# Editing a minibinder against a Pieridae fatty-acid binding protein

The target is a protein from Pieridae butterflies that contains a cytosolic fatty-acid binding domain.

Target sequence: MDFLGKIYKLDRSENFEEFLASLNLPEDKIAQIKIKTSQTLTKEGDNYVLTTILPDGKKEMKFQSGVEFDEKVSPEVTAKTTFTVSGNKVTQKQTFDDGKTINYVREFTADTLKVTLTSSFWDGTAVRYYVAE

Its site combines hydrophobic residues from helices (Phe16, Phe19, Leu23) and strands (Phe96, Ile102, Leu117) with polar and charged neighbours and the Asn24–Pro26 loop.

Starting binder, 88 residues: QKIENLPAKDKEDYLILLLFLQDDDDDDDDITIKVIFKKDGNDVIVTFTIKDKKKKTEISGTIRFTKKEFQTARKLYKFARAIFEQFQ

The binder's helix 1 lies against that loop, while helix 2 reaches the hydrophobic residues. All structures and outcomes here are computed predictions, with no experimental measurement behind them. Each variant is compared with the baseline, the best design so far, and its edits carry forward only if it is superior.

## Variant 1: L21Y + K67R + R81K

Binder Leu21 and Lys67 have no stable target contact, and Arg81 sits near the like-charged target Lys29. By the score, the variant is about level with the baseline. The new Tyr21 rests against target Pro26 and Asp28, and Lys81 avoids Lys29, but binder Phe84 loses target Gln32. Gains and losses may cancel.

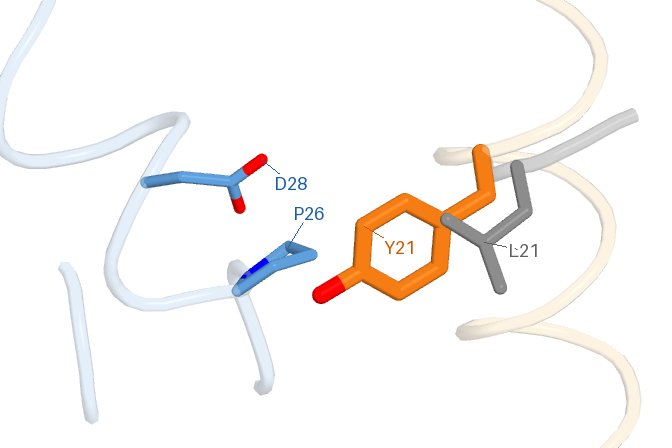
L21Y beside target Pro26 and Asp28, with the old side chain gray, the new one orange and target residues blue. The close-ups each come from a single predicted structure, whose polar contacts are dashed; the text follows the consensus of the predictions, so the two can differ.

## Variant 2: K9I + I16M + R81E

Binder Lys9 and Ile16 graze target Asn24, while Arg81 lies near target Lys29. The edits are predicted to be harmless but bring no gain. Met16 meets Asn24 more fully, perhaps offset by the lost salt bridge between binder Asp24 and Lys29.

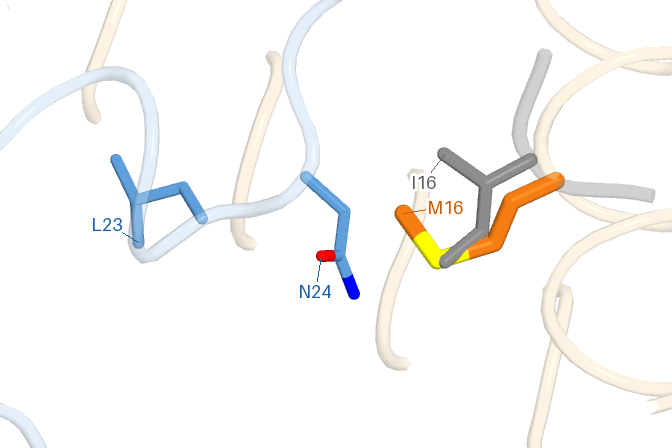
I16M with target Leu23 and Asn24.

## Variant 3: D29S + K78F + F87L

Binder Asp29 is a loop residue without a partner, Lys78 pairs with target Glu76, and Phe87 contacts target Phe16, Ile33, Tyr104 and Leu117. The modelled interface improves, giving a new baseline.

Leu87 trades Ile33 for target Phe19, and its backbone hydrogen-bonds to target Arg128. Phe78 stays against Glu76, while binder Arg81 takes over the salt bridge. The smaller leucine may seat the helix end better, though no edit is tested alone.

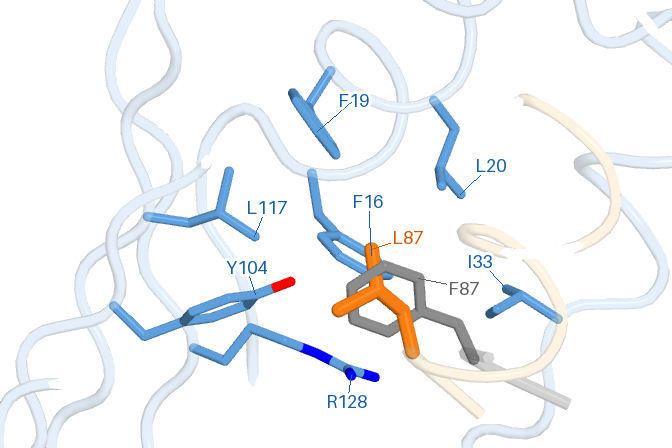
F87L among target Phe16, Phe19, Tyr104, Leu117 and Arg128.

## Variant 4: I16T + K51F + F84Y

Binder Ile16 brushes target Asn24, Lys51 has no partner, and Phe84 lies against target Leu25, Lys29, Gln32 and Ile33. This variant is inferior by the score. Tyr84 hydrogen-bonds to the Lys29 backbone but loses Gln32. The other edits change no contacts, so the cost may come from placing a hydroxyl among greasy side chains.

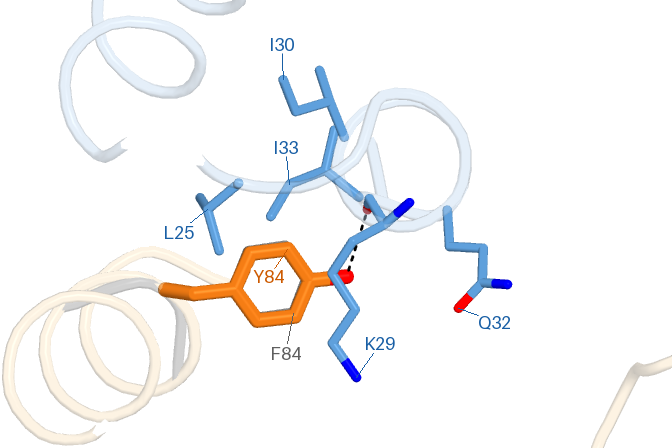
F84Y with target Leu25, Lys29, Gln32 and Ile33.

## Variant 5: I16K + K75L + F79M

Binder Ile16 skims target Asn24, Lys75 pairs with target Asp97, and Phe79 nestles among target Leu23, Phe96, Lys100 and Phe121. The modelled interface deteriorates sharply.

The binder shifts, bringing Lys16 to the target's Leu23 backbone and Leu75 to its Val77 and Phe96. Met79 gains target Ile102 but loses Leu23 and Lys100. Giving up both an aromatic ring and a salt bridge probably outweighs the new contacts.

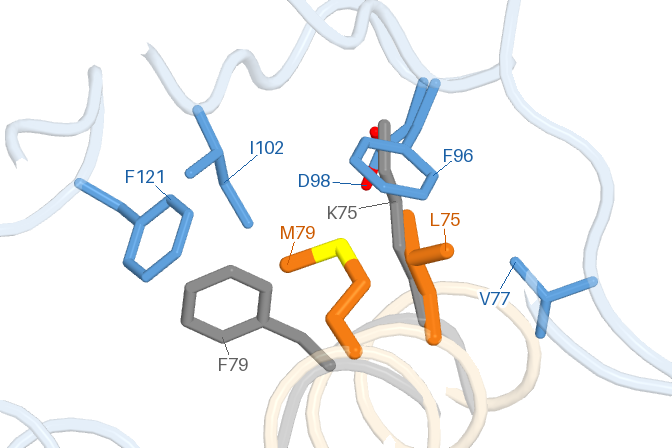
F79M and K75L with target Val77, Phe96, Ile102 and Phe121, the old binder overlaid on the new pose.

## Variant 6: F78W + R81E + Q88M

Binder Phe78 and Arg81 both engage target Glu76, while Gln88 touches target Leu54 and hydrogen-bonds to the target's Lys34 backbone. The combination is predicted to be harmful. Trp78 keeps Glu76, Glu81 switches to target Lys29, and Met88 meets only target Ile33. Losing the terminal hydrogen bond and binder Lys75's bridge to target Asp97 may explain the decline.

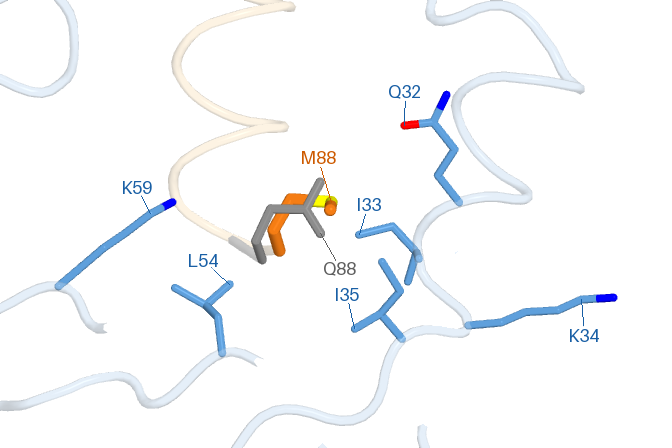
Q88M with target Ile33, Lys34 and Leu54.

## Variant 7: D13K + L17Q + D30K

Binder Asp13 lightly touches target Asn24, Leu17 leans on target Pro26, and Asp30 has no partner. Superior by the score, this variant becomes the baseline. Binder Lys13 and Ile16 now settle against Asn24, while Gln17 only skims the loop. Replacing two aspartates in an acidic stretch of the binder may also ease internal repulsion.

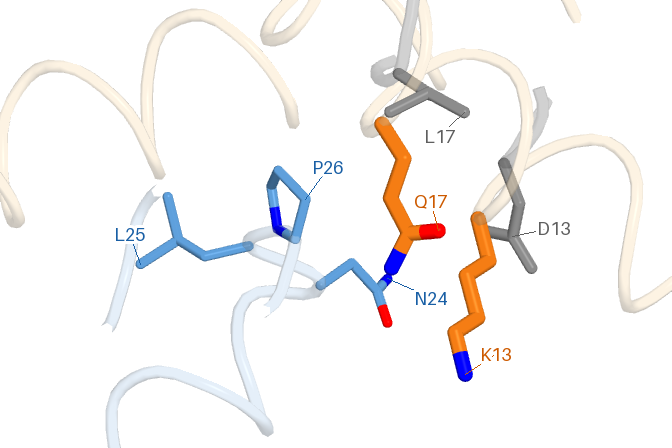
L17Q and D13K along target Asn24, Leu25 and Pro26.

## Variant 8: I16L + F78L + I83H

Binder Ile16 contacts target Asn24, Phe78 contacts target Glu76, and Ile83 sits among target Phe19, Leu23, Phe96 and Ile102. Here the modelled interface deteriorates. Both leucines keep the old partners, but His83 loses Phe19, and binder Gln86 loses its hydrogen bond to target Gln94. A polar imidazole probably suits this oily pocket poorly.

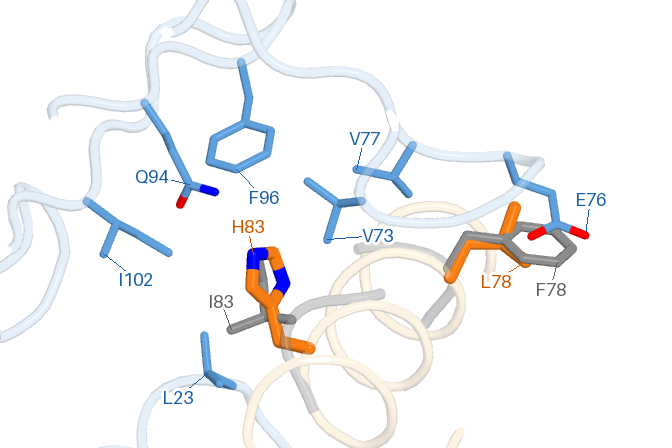
I83H and F78L with target Leu23, Val73, Glu76, Phe96 and Ile102.

## Variant 9: L76E + I83F + Q86G

Binder Leu76 grazes target Lys100, Ile83 occupies the hydrophobic pocket, and Gln86 hydrogen-bonds to target Glu71, Gln94 and Tyr104. The result is inferior by the score.

Glu76 pairs with Lys100 but approaches the like-charged target Asp98. Phe83 reaches target Phe16, Leu20 and Leu117, while binder Leu87 loses target Phe19, Tyr104 and Arg128, which suggests crowding. Glycine removes the side-chain hydrogen bonds and may loosen the helix.

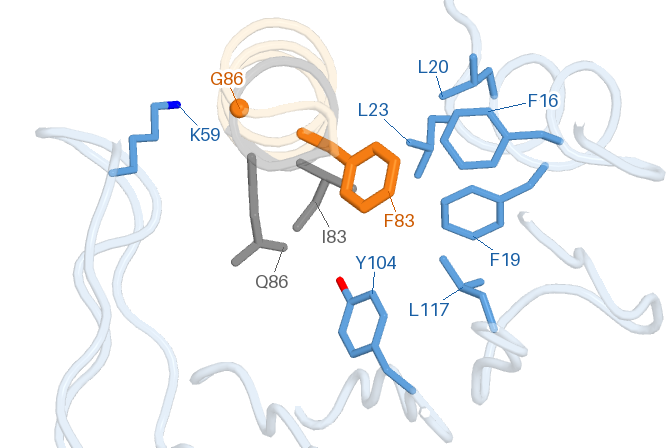
I83F and Q86G with target Phe16, Phe19, Lys59, Tyr104 and Leu117.

## Variant 10: Q17V + F78W + A82D

Binder Gln17 skims the target's Asn24 loop, Phe78 meets target Glu76, and Ala82 meets target Val77. These edits are predicted to be very harmful. Val17 and Trp78 gain no partners, while Asp82 hydrogen-bonds to target Ser74 and presses against target Val73 and Val77. That bond is unlikely to repay stripping water from a carboxylate between valines.

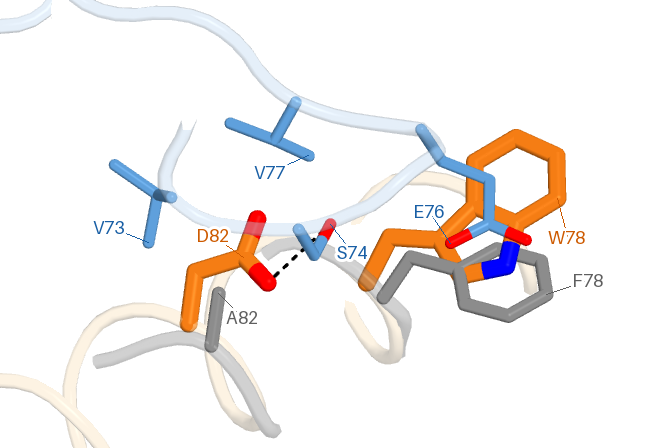
A82D and F78W with target Val73, Ser74, Glu76 and Val77.

## Variant 11: F78L + A80I + R81H

Binder Phe78 and Arg81 engage target Glu76, and Ala80 touches target Leu23. The score marks this variant as inferior. Leu78 retains Glu76, but His81 forms no salt bridge. Ile80 adds target Leu25 while binder Phe79 and Ile83 lose Leu23, so its bulk may prop the helix away.

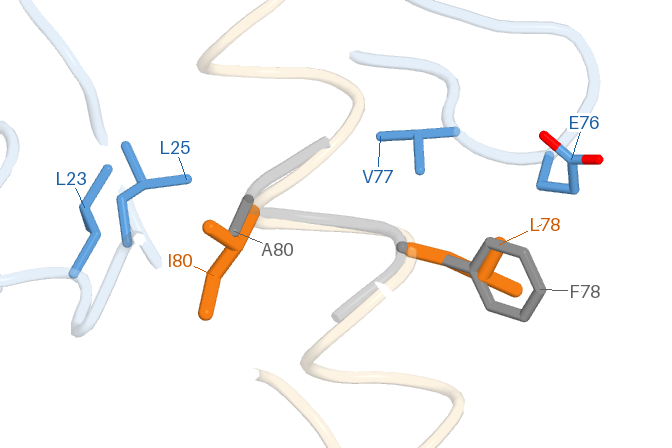
A80I and F78L with target Leu23, Leu25, Glu76 and Val77.

## Variant 12: K75H + F79Y + A80S

Binder Lys75 pairs with target Asp97, Phe79 sits by target Phe96 and Phe121, and Ala80 touches target Leu23. The modelled interface holds roughly steady in quality. In a shifted pose, His75, Tyr79 and Ser80 hydrogen-bond to the target's Asp97, Asp98 and Leu23 backbone, respectively. Lost packing against target Glu76 and Val77 may balance these gains.

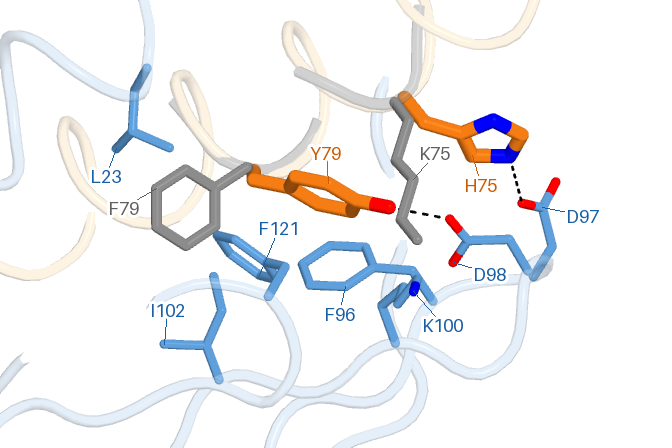
F79Y and K75H with target Phe96, Asp97, Asp98 and Phe121, the old binder overlaid on the new pose.

## Variant 13: K13E + Q86M + L87A

Binder Lys13 meets target Asn24, Gln86 bonds to target Glu71, Gln94 and Tyr104, and Leu87 contacts target Phe16, Phe19, Tyr104 and Leu117. Together the edits are predicted to be harmful. Glu13 keeps Asn24, but Met86 loses the hydrogen bonds, and Ala87 retains only Phe16 and the backbone bond to target Arg128. The pocket is probably underfilled and its polar groups unsatisfied.

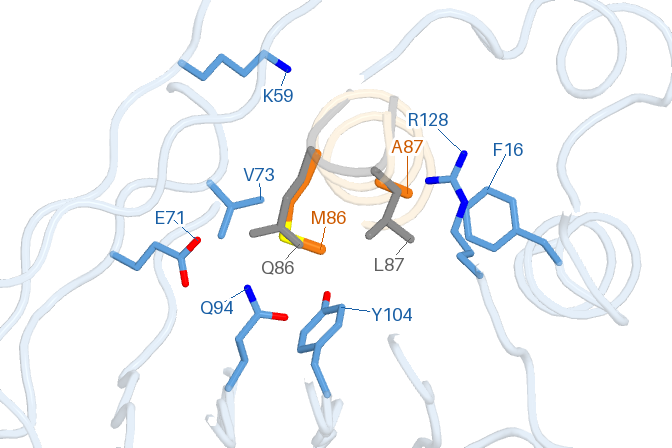
Q86M and L87A with target Phe16, Glu71, Gln94, Tyr104 and Arg128.

## Variant 14: L21Y + D28T + I33A

Binder Leu21, Asp28 and Ile33 all lack lasting target contacts. The modelled interface improves, and the variant becomes the baseline.

Tyr21 lies against target Pro26, Asp28 and Lys29 and hydrogen-bonds to that aspartate. Thr28 and Ala33 remain without partners. Variant 1 also carries L21Y, without this bond or a net gain, so any benefit seems to depend on the accompanying edits.

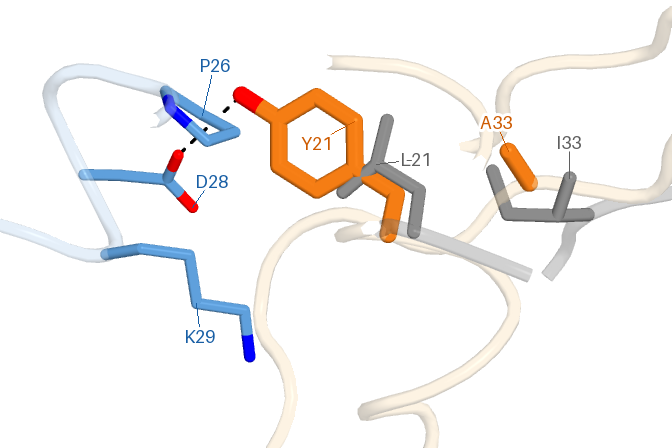
L21Y and I33A with target Pro26, Asp28 and Lys29.

## Variant 15: T57E + K75R + L76Q

Binder Thr57 has no partner, Lys75 pairs with target Asp97, and Leu76 brushes target Lys100. By the score, little changes. Gln76 hydrogen-bonds to Lys100 while Arg75 lets go of Asp97, plausibly an even trade.

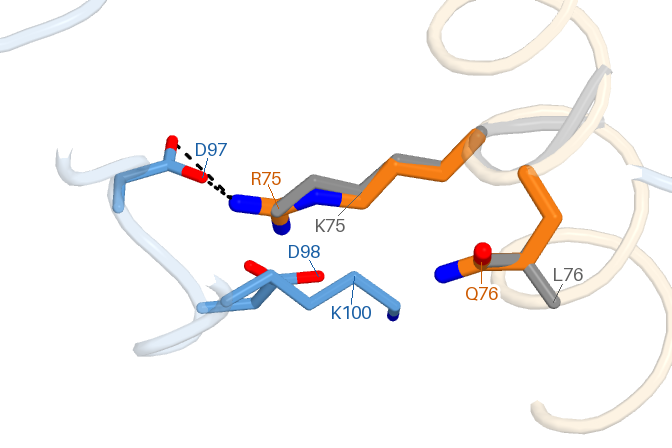
L76Q and K75R with target Asp97, Asp98 and Lys100.

## Variant 16: F20L + Y21W + F79L

Binder Phe20 and Tyr21 lie against target Pro26 and its neighbours, while Phe79 contacts target Leu23, Phe96, Lys100 and Phe121. With these edits the modelled interface deteriorates. Leu20 and Trp21 preserve most contacts, but Leu79 keeps only Phe96, making the missing ring the likeliest cause.

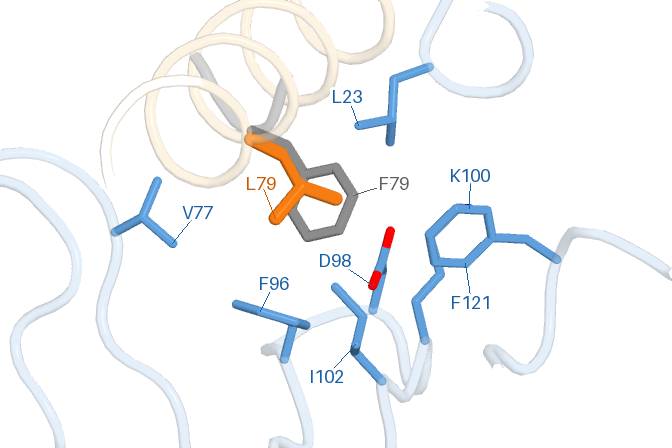
F79L with target Leu23, Phe96, Lys100 and Phe121.

## The final design

Variant 14 is the best overall, far superior to the start by the score. It carries D13K + L17Q + L21Y + D28T + D29S + D30K + I33A + K78F + F87L.

Final sequence: QKIENLPAKDKEKYLIQLLFYQDDDDDTSKITAKVIFKKDGNDVIVTFTIKDKKKKTEISGTIRFTKKEFQTARKLYFFARAIFEQLQ

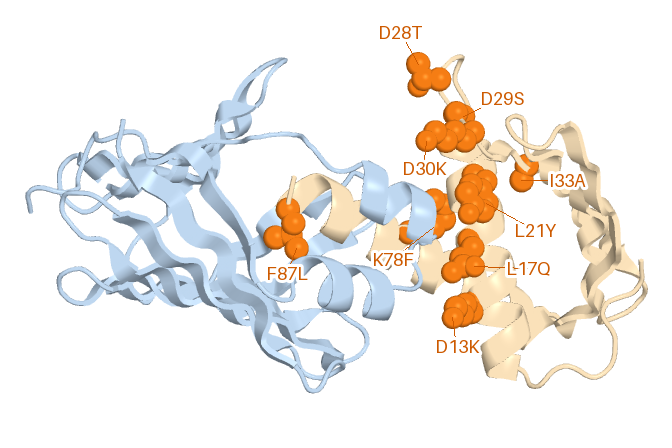
The final complex, with the target pale blue, the binder pale orange and side chains that differ from the start as orange spheres.

## What this target wants

Because edits come in groups, preferences at single positions are inferences. Binder helix 2 carries the interface, where the predictions favor an aromatic ring at 79, small residues at 80 and 82, aliphatic side chains at 83 and 87, and phenylalanine at 84. Glutamine at 86 supplies hydrogen bonds to target Glu71, Gln94 and Tyr104.

On helix 1, they favor close contact with the target's Asn24–Pro26 loop and a tyrosine at 21 positioned to bond with target Asp28. Polar contacts at binder positions 75 and 76 appear exchangeable.

The predictions argue against charge at binder position 82, polar or bulky rings at 83, added bulk at 80, non-aromatic replacements at 79, and cutting back the side chains at 86 or 87.